Designing a minibinder against a Trichomonas vaginalis KilA-N domain protein

A binder for this site had to cover a largely hydrophobic set of helices while accommodating the serines, backbone groups and charged side chains scattered among them. Burying nonpolar surface is generally favorable, but a polar group that loses its water needs a new partner. The target was a KilA-N domain-containing protein from Trichomonas vaginalis, and the binder was a three-helix protein of 70 residues.

Target sequence: MSTSENTTTAIVHEAINEEYEYIQYNKQLRLIRSVKDDMYQMQSILTACFAPENKTPNEWFELNSTHELLSEFEHVELKKMYQDRQNLPSHLKGIYVHKFLVSSIAILHVFH

Starting binder: MKMTEEEREEIYRYVDTAIQLLEIFGDEVSPSFLERLIDIMEEQASEDEEEPAEAIRDKLEEVIRRLRRR

Folding the sequences together gives this model.
Amino acid sequence: MSTSENTTTAIVHEAINEEYEYIQYNKQLRLIRSVKDDMYQMQSILTACFAPENKTPNEWFELNSTHELLSEFEHVELKKMYQDRQNLPSHLKGIYVHKFLVSSIAILHVFH
Amino acid sequence: MKMTEEEREEIYRYVDTAIQLLEIFGDEVSPSFLERLIDIMEEQASEDEEEPAEAIRDKLEEVIRRLRRR
Repeated sequence: MSTSENTTTAIVHEAINEEYEYIQYNKQLRLIRSVKDDMYQMQSILTACFAPENKTPNEWFELNSTHELLSEFEHVELKKMYQDRQNLPSHLKGIYVHKFLVSSIAILHVFH
Repeated sequence: MKMTEEEREEIYRYVDTAIQLLEIFGDEVSPSFLERLIDIMEEQASEDEEEPAEAIRDKLEEVIRRLRRR
């Protein structure tokens, strides 16, 4: 093994099934990604951000700040920005968001 | 007023993660969207959250400058 460098910045993809994967950016930051449409499980984002269990995806979407932010996408079909996916194994269920929303979720969660 | 030491340590973990995700995903959106996000974030942050909000704003502004140079 010739990996004596401190290169832990490689992105690691670990398939869950044909459609979903864990994508790991570092030791702490691992998300669930939908391969076919590049959408991210919101719960995995909140978990990576250390959100308490009572700060849920539904609560995030109820915020006035979220409504203001989402108005920037009025011309985009809403299901392209987020979708609730329930016909999945239990650990994959939930709301999936477009990559445009990932930073916003993380940032607004800090001050919620 | 003043956060507890535990609350301060917790919010810095949140800020660190938000900055990492912004570095990974921030280039996916427009500068005007990021400017809007700054405004919304600062409106939501309380007075005792000014320091963590400033850290995130600084990173957002860095990403905006990077995008406008392209």

Every structure and effect on binding described here came from a computational prediction of the interface, and none was measured. Each candidate was made from the best design so far, called the parent sequence, and compared with it.

The first candidate carried P52V in the third helix, where the proline rested on the target's Phe111. The calculation disfavored it. Valine still touched that ring, but the binder's Gln44 lost its hydrogen bonds to the target backbone, suggesting that the disturbance spread beyond the substituted position.

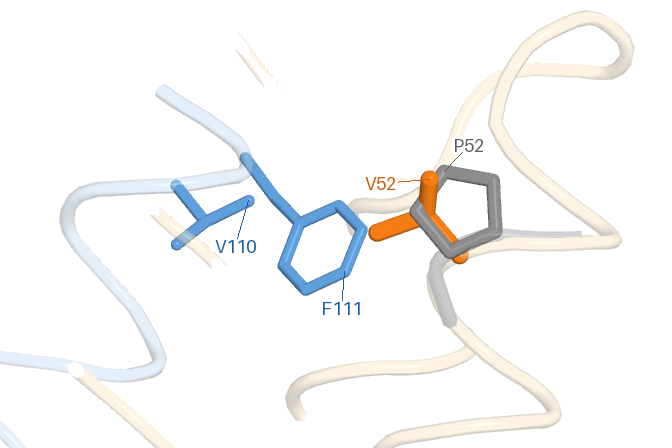
P52V beside target Val110 and Phe111, with the old side chain gray, the new one orange and target residues blue. Here and below, any dashes link polar atoms that lie close in one sampled model; only those that persist from model to model count as bonds in the text.

Next came L22M and Q44N. The first-helix leucine only grazed the target, while the second-helix glutamine hydrogen-bonded to target Ser65 and the backbone of Leu108 and Phe111. The pair was predicted to be harmful. Methionine reached target Ile107, but asparagine traded those bonds for one to target His112, perhaps because it is a carbon shorter.

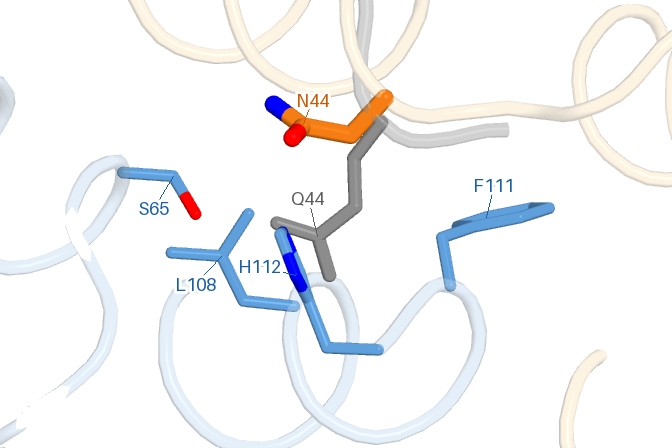
Q44N among target Ser65, Leu108, Phe111 and His112.

L60K replaced a third-helix leucine that lay against target Ile107. By the score, this candidate was far inferior. Lysine met target Phe111 instead, and the likely cost was bringing a charge into hydrophobic surroundings.

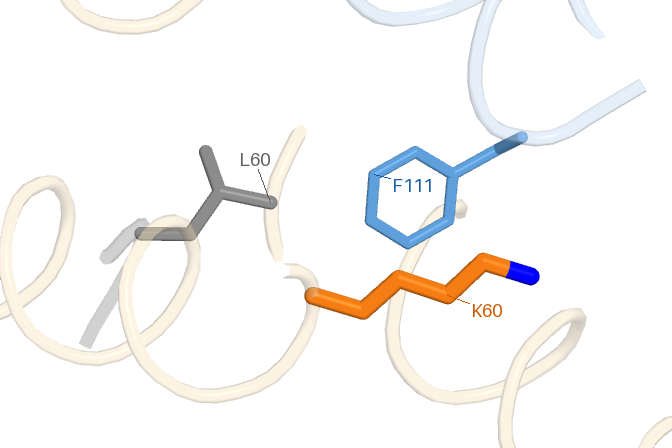
L60K near target Phe111, with the old binder laid onto the new pose.

I40L and Q44L changed the same glutamine together with a second-helix isoleucine that contacted target Ser65, Glu68, Leu69 and Leu108. The combination was strongly disfavored by the calculation. Leucine at 40 scarcely reached the target, and leucine at 44 touched Phe111 without any hydrogen bonds. Both shape and polarity may have mattered.

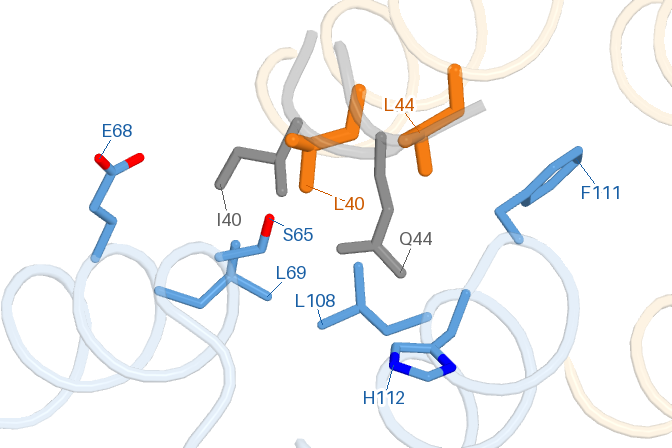
I40L and Q44L with target Ser65, Glu68, Leu69, Leu108 and Phe111.

Another candidate combined R13K in the first helix with V29L in the following loop, where the old residues touched target Phe50 and Phe100, respectively. It was predicted to be helpful and became the parent sequence. Both new residues kept those partners, while binder Leu22 settled against target Ser103 and Ile107. A small adjustment in fit may explain the gain, though neither substitution was tested alone.

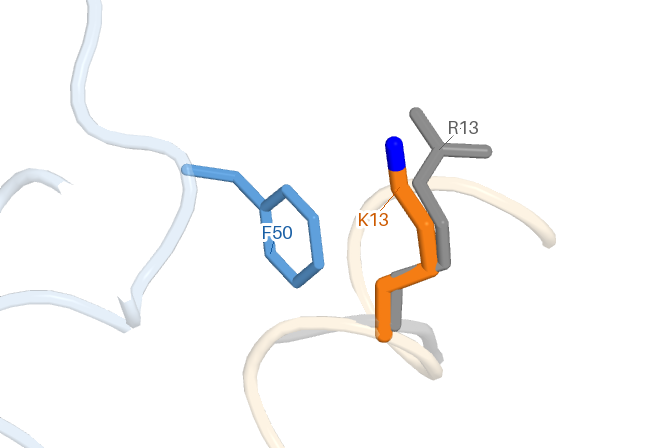
R13K next to target Phe50.

K13I, A18S and F25V all fell in the first helix. The lysine had touched target Phe50, the alanine Ala106 and Ile107, and the phenylalanine Leu31, Tyr40, Lys99 and Val102. The score placed this candidate far below its parent. Isoleucine added target Cys49, but serine kept only Ile107 and valine made little contact. Vacating the space filled by the ring was a plausible contributor.

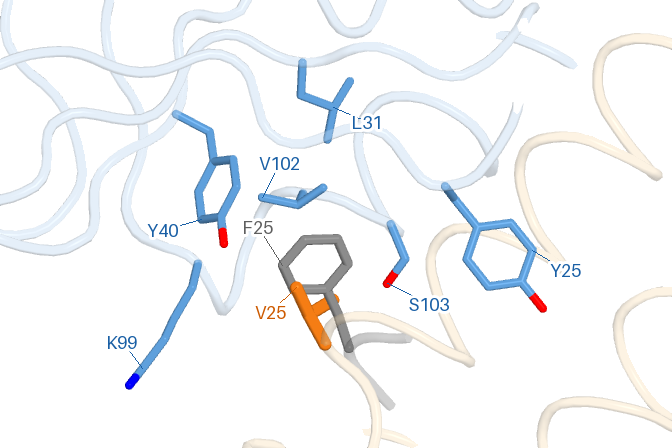
F25V facing target Leu31, Tyr40, Lys99 and Val102.

In the same helix, Y14L and V15F replaced a tyrosine lying on target Phe50 and Val110 and a valine that just brushed Val110. Together they were predicted to be very harmful. Leucine retained the tyrosine's partners and added target His109, whereas phenylalanine found no stable contact. Binder Leu21 lost a backbone hydrogen bond to target Ser103, so the helix may have shifted.

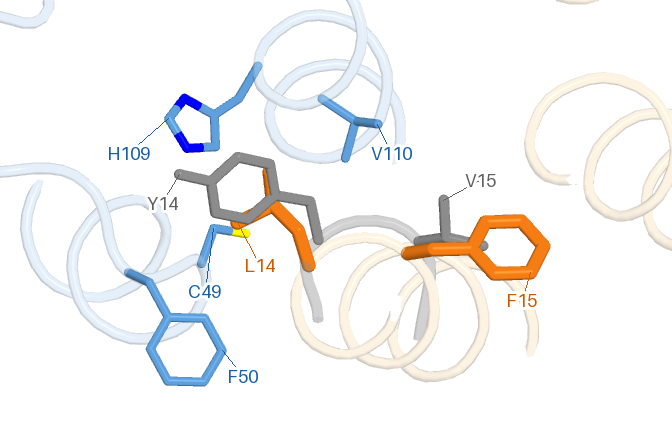
Y14L and V15F near target Cys49, Phe50, His109 and Val110.

Q44M altered only the glutamine that bonded to the target's Ser65 and backbone. The calculation disfavored it heavily. Methionine nestled against target Leu108, Phe111 and His112 but made none of those bonds. This isolated change suggests that nonpolar contact could not replace the amide's hydrogen bonding.

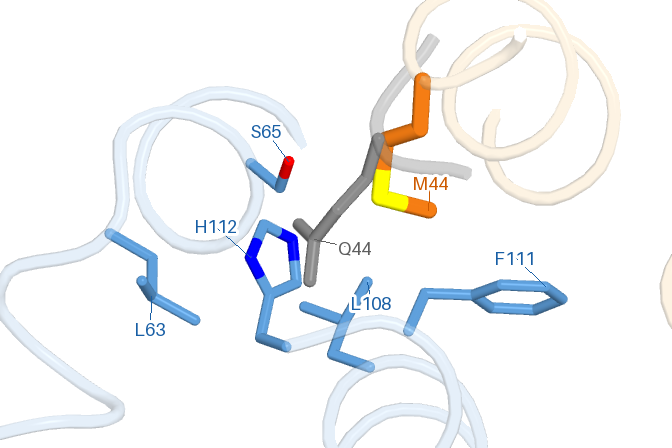
Q44M among target Ser65, Leu108, Phe111 and His112.

F25N exchanged the ring spanning target Leu31, Tyr40, Lys99 and Val102 for a small amide. The result was inferior by the score. Asparagine only skimmed target Val102 and Ser103, and was probably too short and polar for this patch.

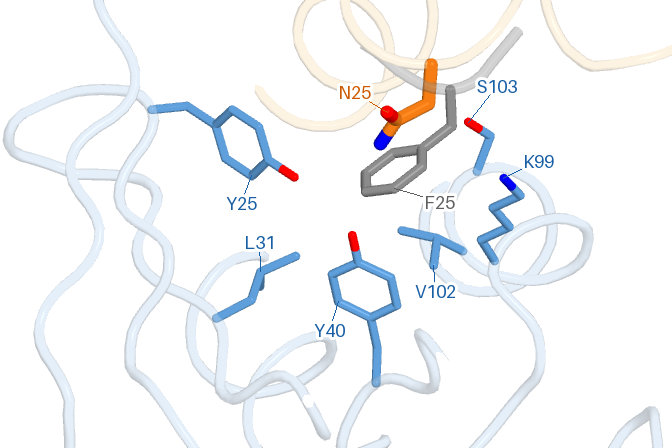
F25N with target Leu31, Tyr40, Lys99, Val102 and Ser103.

With I24M, the change fell on a first-helix isoleucine that leaned on target Tyr25. It was predicted to be harmful. Methionine kept that partner and no contact disappeared elsewhere, so the contacts do not explain the result.

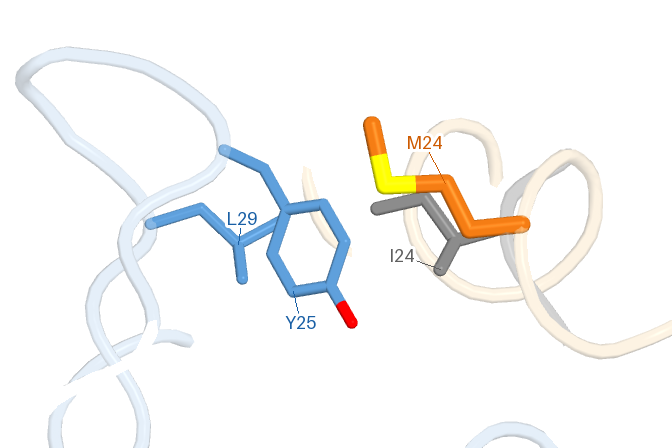
I24M beside target Tyr25 and Leu29.

A45D lay in the loop after the second helix, where alanine sat against target Phe111. This substitution was disfavored by the calculation. Aspartate hardly met the ring, presumably because a carboxylate is better accommodated by water than by an aromatic face.

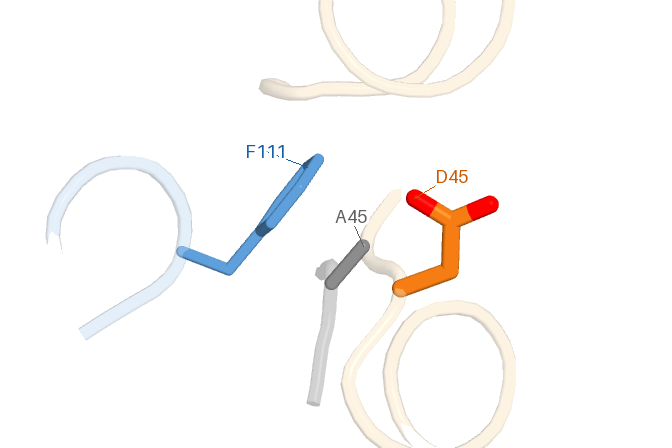
A45D next to target Phe111.

L22D, F25M and L29I came together. The leucine at 22 had contacted target Ser103 and Ile107, the phenylalanine the patch around Tyr40, and the loop leucine Phe100. The predicted harm was large. Aspartate had no lasting partner, methionine held only target Tyr40 and Lys99, and isoleucine left Phe100. Hydrophobic coverage thinned at all three positions, any of which could have contributed.

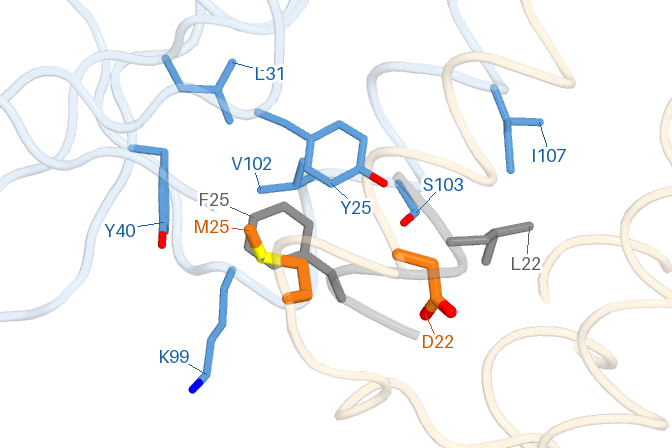
F25M and L22D with target Tyr40, Lys99, Val102, Ser103 and Ile107.

F25L was joined by E49Q in the second loop and A53Q in the third helix. The phenylalanine had covered the target's Tyr40 patch, and the other two had touched its Phe111. This candidate scored as inferior to the parent. Both glutamines stayed on Phe111, but leucine retained only target Val102, again suggesting that a smaller side chain could not match the ring's reach.

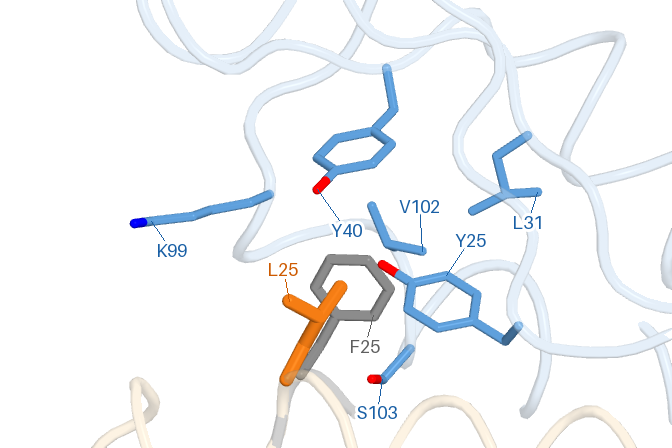
F25L facing target Leu31, Tyr40, Lys99 and Val102.

E28D shortened a first-helix glutamate that formed a salt bridge with target Lys99, while L60F enlarged the leucine on target Ile107. The calculation strongly disfavored the pair. The salt bridge survived and phenylalanine added target Phe111, but packing against Lys99 was lost, as was binder Gln44's bond to target Ser65. The extra bulk may have displaced the neighboring helix.

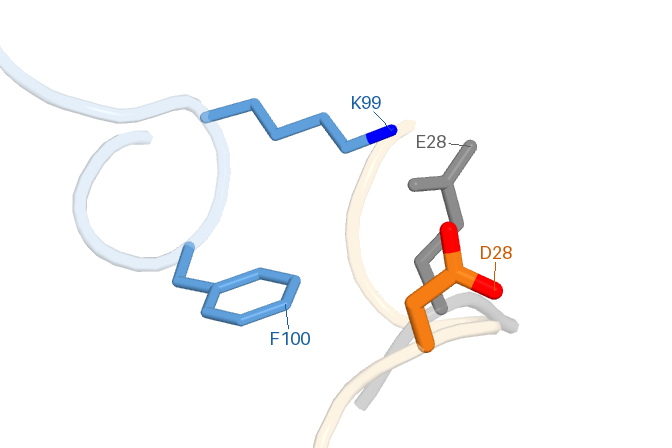
E28D beside target Lys99 and Phe100.

Q20V, G26V and Q44W followed. In the first helix, the glutamine had hydrogen-bonded to target Asn26 and Gln28 and the glycine had grazed Ser103, while position 44 bonded to the target's Ser65 and backbone. The set was predicted to be harmful. Valine at 20 touched target Leu29, valine at 26 had no consistent partner, and tryptophan kept the Ser65 bond but not the backbone bonds. Its broader packing apparently did not offset the combined losses.

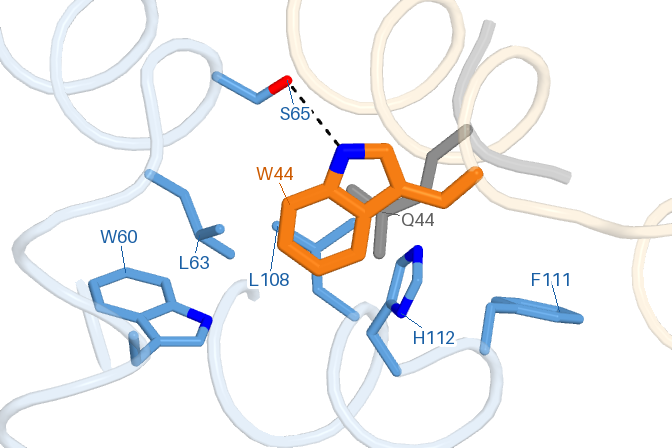
Q44W among target Leu63, Ser65, Leu108, Phe111 and His112.

V15E and A45G replaced the valine at the edge of target Val110 and the alanine on target Phe111. By the score, the candidate was greatly inferior. Glutamate made no persistent contact, glycine nearly lost the ring, and binder Gln44 let go of target Ser65. Removing the methyl group may have loosened the loop, although the new charge could also have mattered.

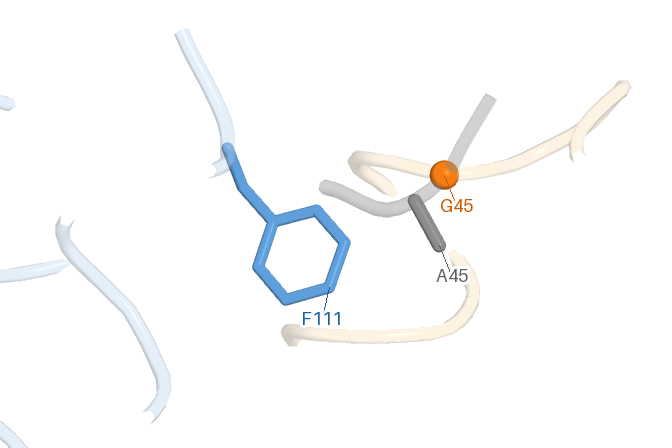
A45G next to target Phe111.

E10L and I11K in the first helix accompanied F33Y in the second. The glutamate had lacked a regular partner, the isoleucine had touched target Val110, and the phenylalanine had lain against target Leu69, Glu72 and Phe73. The calculation favored this candidate, which became the parent sequence. Leucine brushed target Phe50, lysine hydrogen-bonded to the Val110 backbone, and tyrosine bonded to target Ser104. Adding polar bonds while preserving the packing probably helped, but the credit cannot be divided.

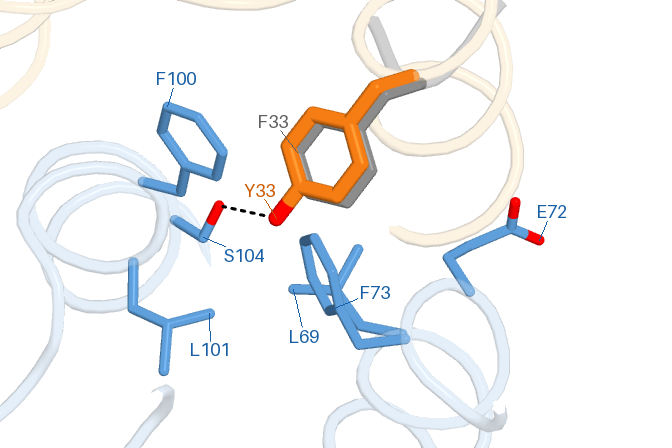
F33Y with target Leu69, Glu72, Phe73 and Ser104.

Y14M replaced the first-helix tyrosine, which now contacted target Cys49, Phe50, His109 and Val110. It was superior by the score and was kept. Methionine retained all but Cys49, while binder Leu10 closed onto target Phe50 and binder Thr17 onto target Ala48. A slimmer, flexible side chain may have let its neighbors approach.

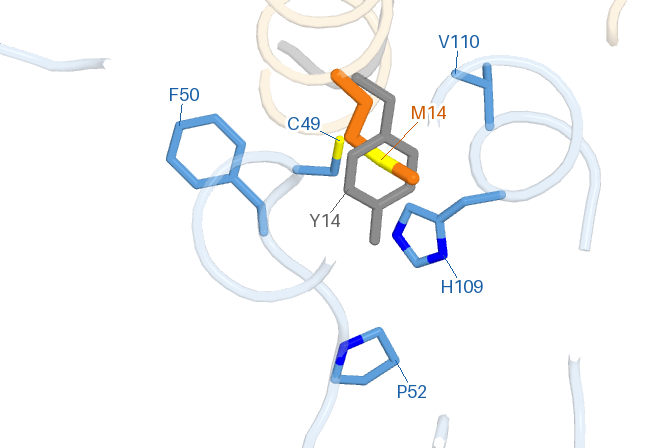
Y14M among target Cys49, Phe50, His109 and Val110.

That candidate was the best overall and was predicted to be far superior to the start. It carried E10L, I11K, R13K, Y14M, V29L and F33Y.

Final binder: MKMTEEERELKYKMVDTAIQLLEIFGDELSPSYLERLIDIMEEQASEDEEEPAEAIRDKLEEVIRRLRRR

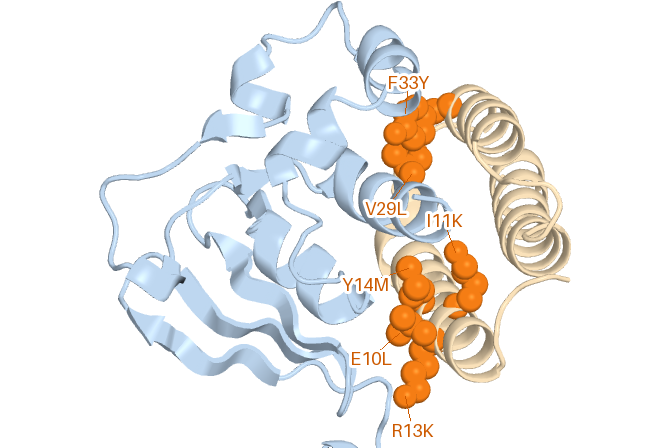
The final complex, with the target pale blue, the binder pale orange and side chains that differ from the start as orange spheres.

For this target, the predictions favor a close-fitting hydrophobic face with well-placed hydrogen bonds. On the binder, that means phenylalanine at 25 for the target's Tyr40 patch, methionine at 14 between its Phe50 and Val110, and leucine at 29 on its Phe100. Aliphatic residues at binder positions 21, 22, 37, 40, 56 and 60 cover the target's helices, and alanine at 45 suits its Phe111.

Among polar residues, the predictions most clearly favor binder Gln44, which reaches both the target's Ser65 and its backbone. Binder Tyr33 and Lys11 add hydrogen bonds, though they were favored only as part of a group, and binder Glu28 and Arg36 complement the target's charges. The calculations argue against shrinking the ring at 25, replacing the glutamine at 44, or putting charge at 45 or 60, and they give no reason to assume that a bulkier or chemically similar side chain will fit as well.